Engineer: The target is a RING-type E3 ubiquitin transferase from Pentapetalae, possibly just one domain of it: MQQGASDADLNILPKYRFQASKDEEKANIAAGTMVPIETSSGYMANDQILSSEDAECCICLCPYEDGTELHALPCNHHFHSTCIVKWLKMNATCPLCKYNILKGNDQV

The starting antibody Fv is: VH: EVQLVQSGAEVKKPGESLKISCKGSGYTSAMYWIGWVRQMPGKGLEWMGIIEVFDSETRYSPSFQGQVTISADKSISTAYLQWSSLKASDTAMYYCARYDVERLAFDFWGQGTLVTVSS VL: DIQMTQSPSSLSASVGDRVTITCRASQSVRKRLNWYQQKPGKAPKLLIYAASNLQSGVPSRFSGSGSGTDFTLTISSLQPEDFATYYCQQLLRSPITFGQGTKVEVK

Backbone model:
């Protein structure tokens, strides 16, 4: 059985808001931008531009929509916040690469 | 082991409603995503949509949005596919399949439900 | 939408033959490509996931390869139970799409 993440473990993950591209020509190249939301850590992350290929959550099989909240994991994979929080509470590893957020670079 | 058991074959007339079921057993992942796939006679496979059975979060293929309703009853581990008004073109085999997030694949499939719509 | 095109649409083969089926995506799906087997009157069965990984319980005569847009399923020595229709499927982007299928028939 994989160990699930606690609320405290989840609260330190970076959060973003997806800002969809309004320009239809640019949307074929970049679907939008992950814009950081302030976290308890206080660190400012940079905006991340997402190609149309990357702007989809593999958990629910849905593209990101404007204004949607996302989490990024230490392995740099990203997901809808609601999807990844539900996943991590049951299994503290990244669905794509199996990075364990409890055992990554930190002793947990 | 994961098993998906679908409701039996249906013979219906155009305009009738229908709800078919997919009952699962054997928990093997953190989530319980069930997809629905249509196979028209002599044709290939078409993804219709997907539901997470525990919280009823549902997503549709654009081709099927508004054409069917996908729902679930978590108390009996069952997903549903529903039409409010059947058409003859709905004649097909309908499969449910579990989406395994870790493999990014549909790893277990129900036996299928044949729906025949004719006057 | 990402279109998946399989080649050939059908083929005839004998037991013991090496069989190769190809699948081409209209745009890159990286390695998010699955292969399914379907026998008449039966549900599809997962054979290969993530382009090259063999699903548990699938015989080692099945293998998959490829990345990006061009993918191959190979059956190294065809067995009587392998006469079926084979489908590729991309899972990079919604809507999820399947190839049109390749029917492998007895010669």
């Amino acid at each position: 059985m994989q160990q699930g993440a606690s609320d405290a473990d989840l609260n330190i993950l970076p959060k973003y808001r997806f800002q969809a591209s309004k320009d239809e020509e640019k949307a074929n190249i970049a679907a939008g931008t992950m814009v950081p939301i302030e976290t308890s850590s206080g660190y400012m992350a940079n905006d991340q531009i997402l190609s149309s290929e990357d702007a989809e959550c593999c958990i629910c099989l849905c593209p990101y929509e404007d204004g949607t909240e996302l989490h990024a994991l230490p392995c740099n994979h990203h997901f809808h916040s609601t999807c990844i929080v539900k996943w991590l509470k049951m299994n503290a590893t990244c669905p794509l690469c199996k990075y364990n957020i409890l055992k990554g670079n930190d002793q947990v | 082991e994961v098993q998906l058991v679908q409701s039996g074959a249906e013979v219906k007339k155009p305009g009738e409603s229908l709800k078919i079921s997919c009952k699962g057993s054997g928990y093997t992942s953190a989530m319980y995503w069930i997809g629905w796939v249509r196979q028209m006679p002599g044709k290939g496979l078409e993804w219709m949509g997907i539901i997470e059975v525990f919280d009823s979060e549902t997503r549709y293929s654009p081709s099927f949005q508004g054409q069917v309703t996908i729902s679930a009853d978590k108390s009996i581990s069952t997903a549903y596919l529903q039409w409010s008004s059947l058409k003859a073109s709905d004649t097909a085999m309908y499969y449910c399949a579990r989406y395994d997030v870790e493999r990014l694949a549909f790893d277990f499939w129900g036996q299928g439900t044949l729906v025949t719509v004719s006057s | 939408d990402i279109q998946m095109t399989q080649s050939p649409s059908s083929l005839s083969a004998s037991v013991g033959d090496r069989v190769t089926i190809t699948c081409r995506a209209s745009q890159s799906v990286r390695k998010r490509l699955n292969w399914y087997q379907q026998k008449p009157g039966k549900a599809p069965k997962l054979l290969i996931y993530a382009a090259s990984n063999l699903q548990s319980g699938v015989p080692s005569r099945f293998s998959g390869s490829g990345s990006g847009t061009d993918f191959t399923l190979t059956i190294s020595s065809l067995q009587p139970e392998d006469f079926a229709t084979y489908y590729c499927q991309q899972l990079l982007r919604s809507p999820i799409t399947f190839g049109q299928g390749t029917k492998v028939e007895v010669k």

How does it sit?

Analyst: These structures and binding changes come from computation, not from observation. Numbering is sequential along each chain. HC and LC mark the antibody's heavy and light chains, and unmarked residues are the target's.

HC Trp33, Tyr99, Val101 and Leu104, with LC Leu91 and Ile96, surround the loop from Cys58 to Leu61. HC Ala30 and Met31 lie against the helix bearing Lys86, Trp87 and Met90. HC Glu52 and Asp55 form salt bridges with Lys86, and LC Arg30 with Glu53 and Asp54. This design is our first reference.

Engineer: The first candidate changes HC alanine 30 to isoleucine, HC arginine 59 to lysine and LC serine 94 to glycine. The alanine packs against Trp87 and Met90, the arginine against Cys62, and the serine hydrogen-bonds to Glu56 and Leu61. Is that an upgrade?

Analyst: No, it's a predicted downgrade. HC Lys59 keeps Cys62, and HC Glu57 gains a salt bridge to Lys86, but HC Ile30 loses Trp87. LC Gly94, lacking a hydroxyl, keeps only its backbone bond to Glu56. Either loss could contribute.

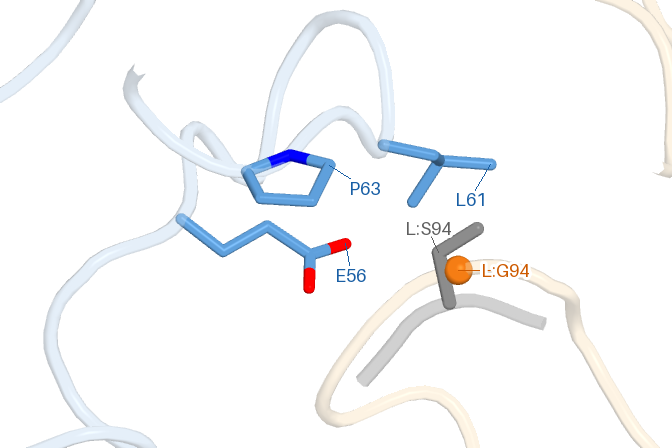
LC serine 94 to glycine near Glu56, Leu61 and Pro63, with the old side chain gray, the new orange and target residues blue. Each close-up shows one of several predicted models, with close polar atoms joined by dashes; the text follows the consensus of the predictions, so the two can differ.

Engineer: Take HC glutamate 52 to phenylalanine, HC glutamate 57 to aspartate and LC arginine 93 to lysine. The first pairs with Lys86, the second grazes Cys60 and Lys86, and the third brushes Ser52, Glu53 and Glu56. Will this bind worse?

Analyst: No, it's predicted to bind better, and becomes the reference. HC Phe52 packs against Lys86, HC Asp57 supplies a salt bridge to it, and LC Lys93 hydrogen-bonds to Ser52, although HC Met31 loses contacts. A ring along the lysine's hydrocarbon stem and an acid at its tip plausibly suit it, but the mutations aren't separated.

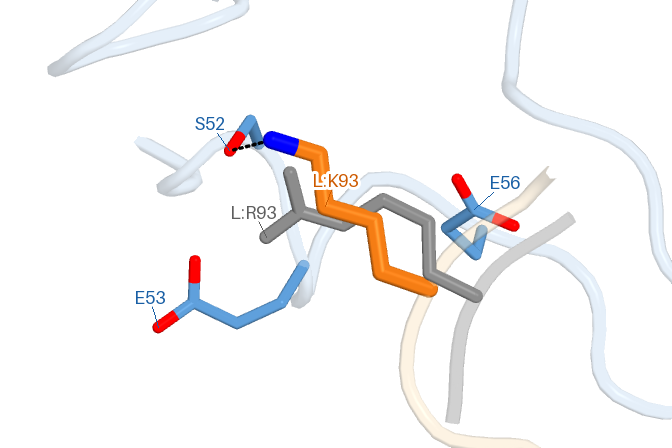
LC arginine 93 to lysine near Ser52, Glu53 and Glu56.

Engineer: Classify LC lysine 31 to asparagine with LC lysine 93 to leucine: enhancing, neutral or detrimental? Only the latter lysine has a steady contact, its bond to Ser52.

Analyst: Neutral in the prediction, so the reference stays. LC Asn31 makes no steady contact, LC Leu93 rests against Glu56, and HC Phe52 picks up Met90. The Ser52 bond appears replaceable.

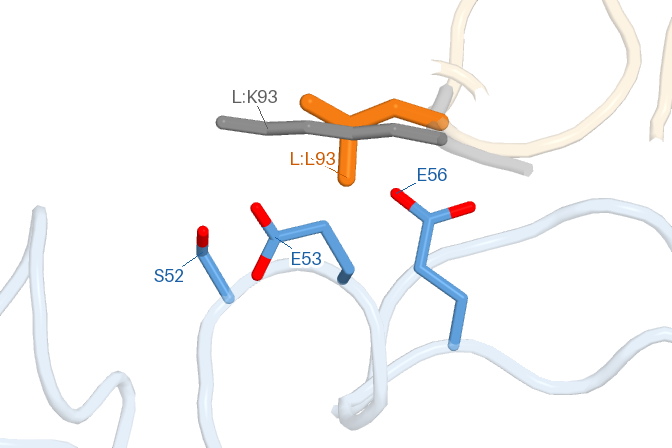
LC lysine 93 to leucine near Ser52, Glu53 and Glu56.

Engineer: LC isoleucine 96 packs against Leu61. Which way does affinity move with isoleucine 96 to asparagine?

Analyst: Predicted affinity stays about put, and so does the reference. LC Asn96 still meets Leu61, while HC Leu104 loses the target's Leu96. A hydrophobic side chain seems optional at LC 96.

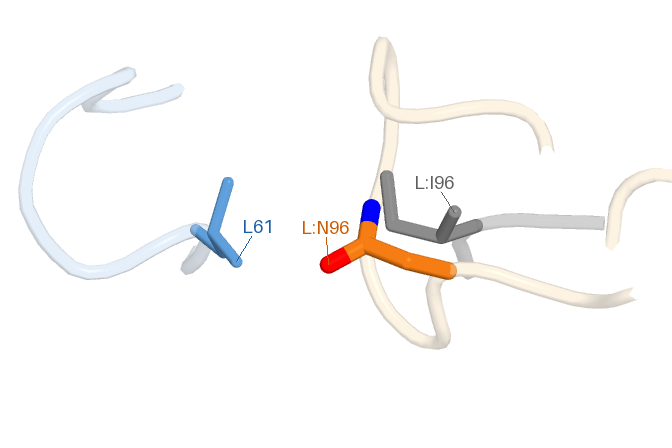
LC isoleucine 96 to asparagine beside Leu61.

Engineer: Pair LC isoleucine 96 to asparagine, again beside Leu61, with HC threonine 28 to asparagine, where there's no steady contact. Is that an upgrade?

Analyst: Yes, a predicted upgrade, and both carry forward. HC Asn28 grazes Met90, LC Asn96 only brushes Leu61, and HC Phe106 now packs against that leucine. Since the LC mutation alone is neutral, HC Asn28 or the pairing probably matters, though such light contact explains little.

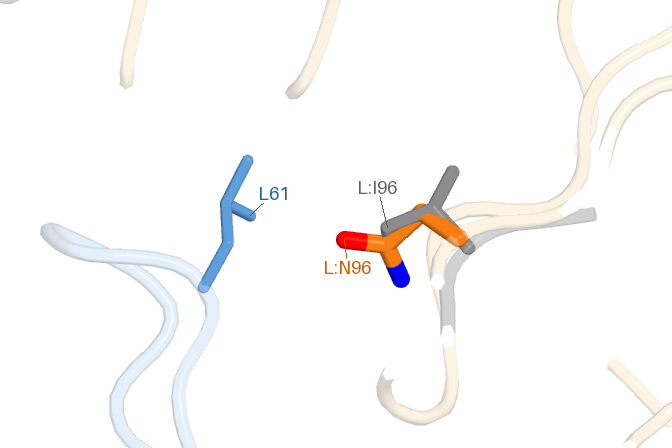
LC isoleucine 96 to asparagine, shown with Leu61.

Engineer: HC phenylalanine 52 lies against Lys86. Does phenylalanine 52 to methionine bind worse?

Analyst: No, about equally by prediction, and it isn't kept. HC Met52 hardly reaches Lys86, and HC Arg59 loses a hydrogen bond to His80, while HC Trp33 gains one to Ile59's backbone. Such trades may balance, so the ring seems dispensable.

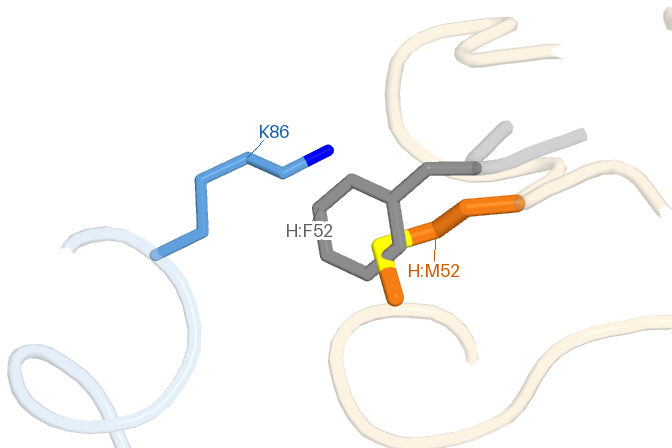
HC phenylalanine 52 to methionine beside Lys86.

Engineer: How would you classify HC phenylalanine 52 to serine with HC arginine 59 to serine? The ring covers Lys86, and the arginine packs against Cys60 and Cys62 and bonds to His80.

Analyst: Detrimental to predicted affinity, so we keep the reference. HC Ser52 has no steady contact, and HC Ser59 only skims Cys60, Leu61 and Cys62. Serine is probably too short at one or both positions.

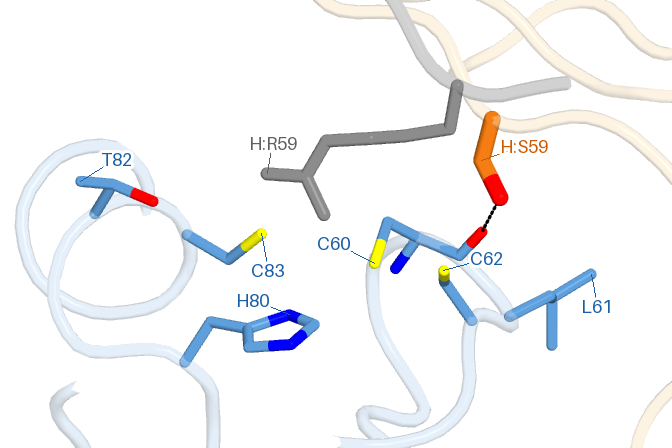
HC arginine 59 to serine near Cys60, Leu61, Cys62 and His80.

Engineer: Consider HC methionine 31 to isoleucine, HC leucine 104 to phenylalanine and LC serine 94 to aspartate. They currently touch Met90, Cys58 and Glu56, respectively. Where does affinity go?

Analyst: Sharply downward in the prediction, and the candidate is dropped. No reliable pose emerges, so explanations are tentative: the aspartate could repel Glu56, or the phenylalanine could crowd Cys58.

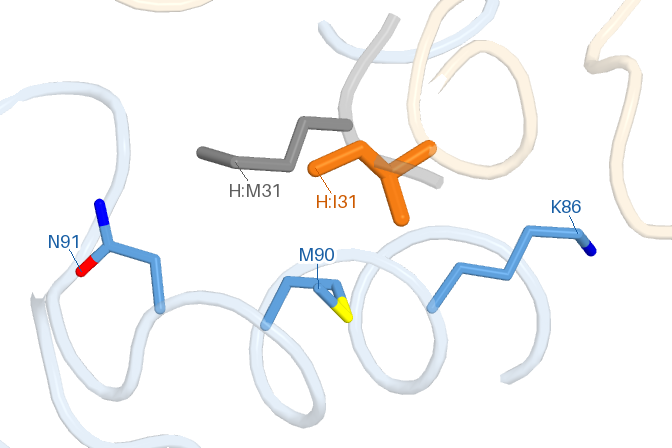
HC methionine 31 to isoleucine, overlaid on the earlier pose near Lys86, Met90 and Asn91.

Engineer: What about HC aspartate 55 to methionine, HC tyrosine 99 to leucine and LC arginine 32 to threonine? The aspartate pairs with Lys86, the tyrosine bonds to Cys58's backbone and packs against Ile59 and Leu61, and the arginine grazes Leu96. An upgrade?

Analyst: No, a large predicted downgrade, also dropped. Its placement is uncertain, but methionine can't form the salt bridge and leucine has no side-chain hydrogen-bond donor. Either might be costly.

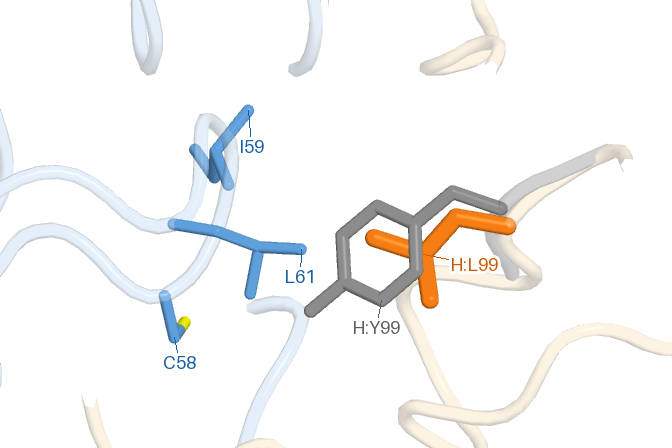
HC tyrosine 99 to leucine, overlaid on the earlier pose near Cys58, Ile59 and Leu61.

Engineer: Take LC arginine 30 to lysine and LC asparagine 96 to arginine. The former pairs with Glu53 and Asp54, and the latter brushes Leu61. Will binding be worse?

Analyst: No, it's predicted to be about equal, leaving the reference unchanged. LC Lys30 loses both salt bridges. LC Arg96 forms one with Glu56, packs against Leu61 and bonds to its backbone. The gain may offset the loss.

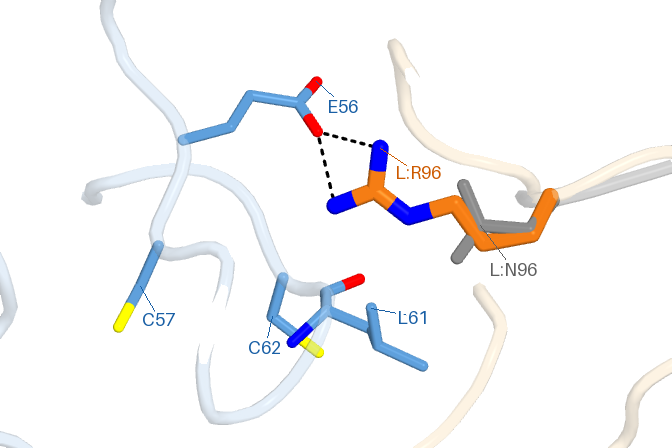
LC asparagine 96 to arginine near Glu56, Cys57, Leu61 and Cys62.

Engineer: Classify HC leucine 104 to valine with HC phenylalanine 106 to tryptophan. The leucine sits against Cys58 and the phenylalanine against Leu61.

Analyst: Strongly detrimental, as modelled, and not kept. HC Val104 loses Cys58 and only skims Leu61, HC Trp106 has no steady contact, and HC Trp47 loses Leu61 too. Shortening one side chain while enlarging the other probably spoils the fit around this loop.

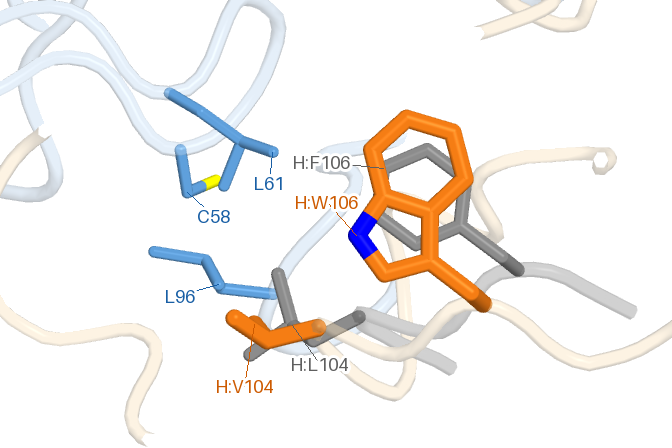
HC leucine 104 to valine and HC phenylalanine 106 to tryptophan near Cys58, Leu61 and Leu96.

Engineer: LC leucine 91 also packs against Leu61. Which direction does affinity take with leucine 91 to tyrosine?

Analyst: Upward, by prediction, making this the reference. LC Tyr91 itself only grazes Leu61. However, HC Glu102 gains a backbone bond to Lys98, HC Leu104 meets Pro95, and LC Arg32 packs against Leu96. The larger ring may help indirectly, by settling neighboring antibody loops against the target.

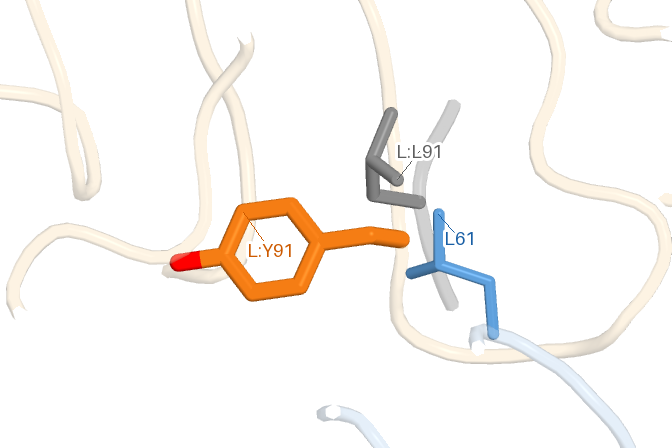
LC leucine 91 to tyrosine beside Leu61.

Engineer: Is HC methionine 31 to isoleucine, with LC serine 94 to histidine and LC asparagine 96 to methionine, an upgrade? The methionine touches Met90, the serine bonds through its backbone to Glu56 and meets Pro63, and the asparagine brushes Leu61.

Analyst: No, it's a steep predicted downgrade without a dependable pose, so the reference holds. LC 96 tolerates varied side chains in earlier candidates, which puts more suspicion on branching at HC 31 or bulk at LC 94.

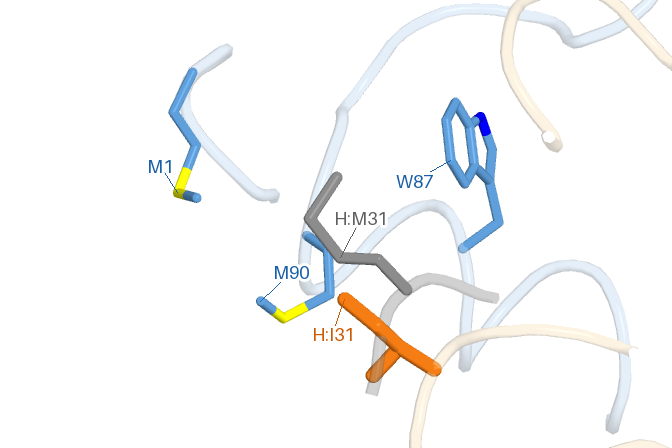
HC methionine 31 to isoleucine, overlaid on the earlier pose near Met1, Trp87 and Met90.

Engineer: Try HC aspartate 55 to asparagine and LC leucine 92 to phenylalanine. The aspartate pairs with Lys86, and the leucine lies against Glu53. Does this bind worse?

Analyst: Yes, far worse in the prediction, and it's set aside. The pose is unresolved. Asparagine keeps aspartate's size without its charge, hinting that the charge matters, but crowding by the phenylalanine is also possible.

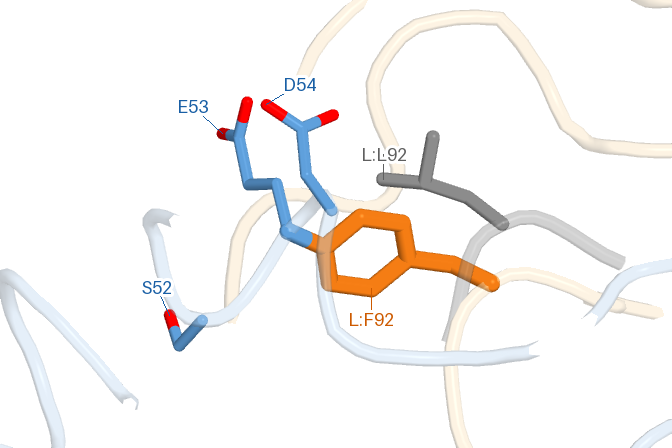
LC leucine 92 to phenylalanine near Ser52, Glu53 and Asp54.

Engineer: Classify HC phenylalanine 52 to aspartate, HC leucine 104 to isoleucine and LC lysine 93 to arginine. The ring meets Lys86, the leucine touches Cys58, Pro95 and Leu96, and the lysine bonds to Ser52.

Analyst: Heavily detrimental to computed affinity, so none carries forward. HC Asp52 adds a salt bridge to Lys86 and LC Arg93 keeps Ser52. But HC Trp33 and Asp57 stop packing against Lys86, and HC Ile104 retains only Cys58. Lost packing, or three crowded acids, may outweigh the extra bridge.

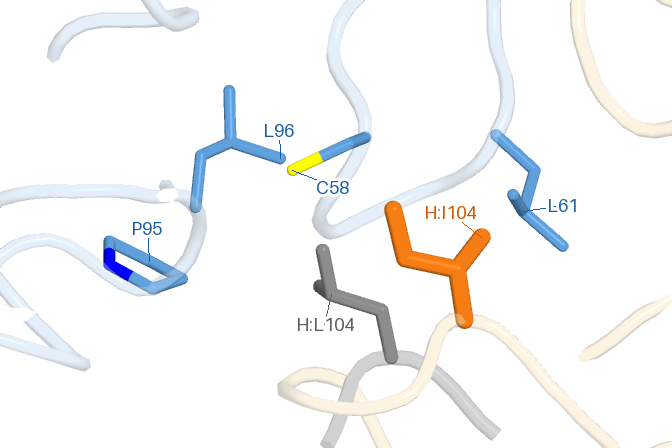
HC leucine 104 to isoleucine near Cys58, Leu61, Pro95 and Leu96.

Engineer: Consider HC glutamate 102 to tyrosine, LC tyrosine 91 to lysine and LC asparagine 96 to glutamine. The glutamate packs against Trp87 and bonds through its backbone to Lys98, while the other two graze Leu61. Where does affinity move?

Analyst: Far downward, as predicted, with no trustworthy pose, and the reference stays. The lysine may bury a charge near Leu61, or the new tyrosine may crowd Trp87.

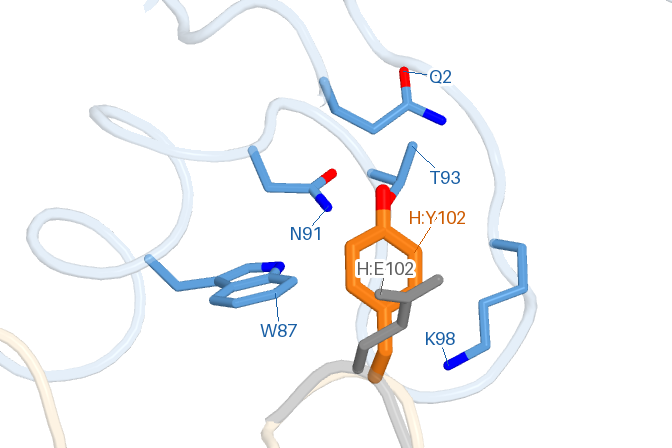
HC glutamate 102 to tyrosine, overlaid on the earlier pose near Trp87, Asn91 and Lys98.

Engineer: Is HC asparagine 28 to glycine, with HC aspartate 55 to leucine and LC serine 94 to alanine, an upgrade? The asparagine brushes Met90, the aspartate pairs with Lys86, and the serine contacts Glu56 and Pro63.

Analyst: No, a major predicted downgrade, and the model can't place it confidently. Every candidate replacing HC Asp55 or LC Ser94 fares worse, suggesting that the charge and the small polar side chain matter, though neither is changed alone.

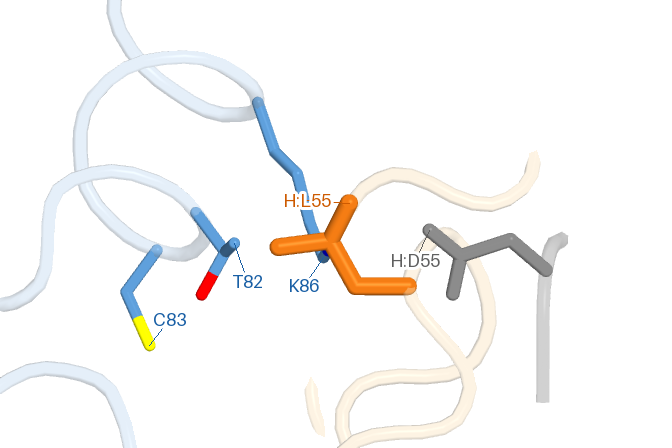
HC aspartate 55 to leucine, overlaid on the earlier pose near Thr82, Cys83 and Lys86.

Engineer: Which design comes out best?

Analyst: The reference carrying HC Asn28, Phe52 and Asp57 with LC Tyr91, Lys93 and Asn96. Its modelled interface is confident, and it's predicted to bind far better than the start. Its sequence is: VH: EVQLVQSGAEVKKPGESLKISCKGSGYNSAMYWIGWVRQMPGKGLEWMGIIFVFDSDTRYSPSFQGQVTISADKSISTAYLQWSSLKASDTAMYYCARYDVERLAFDFWGQGTLVTVSS VL: DIQMTQSPSSLSASVGDRVTITCRASQSVRKRLNWYQQKPGKAPKLLIYAASNLQSGVPSRFSGSGSGTDFTLTISSLQPEDFATYYCQQYLKSPNTFGQGTKVEVK

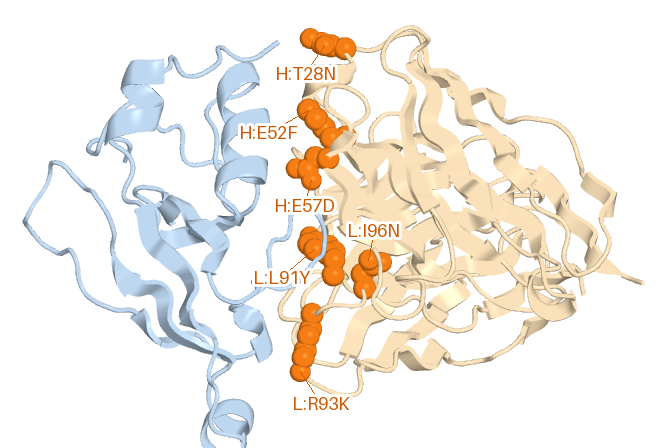
The whole final complex, with the target pale blue, the binder pale orange and side chains that differ from the start as orange spheres.

Engineer: What does this target want from a binder?

Analyst: The predictions favor close hydrophobic packing around Cys58 to Leu61 and against Trp87, Pro95 and Leu96, supplied by HC Trp33, Tyr99, Val101, Leu104 and Phe106. Tyrosine at LC 91 seems to support that fit. For Lys86, they favor acids at HC 55 and 57 beside a sizable nonpolar residue at HC 52. HC Arg59 offers reach toward His80 and Thr82, LC Arg30 complements Asp54, and LC Ser94 fits beside Glu56 and Pro63. LC 93 and 96 accept more variety.

The predictions discourage removing the charge at HC 55, adding a third acid at HC 52, shortening HC 59, or replacing HC Met31, HC Leu104 or LC Ser94. Those cautions come from combined mutations, so each individual cost remains uncertain.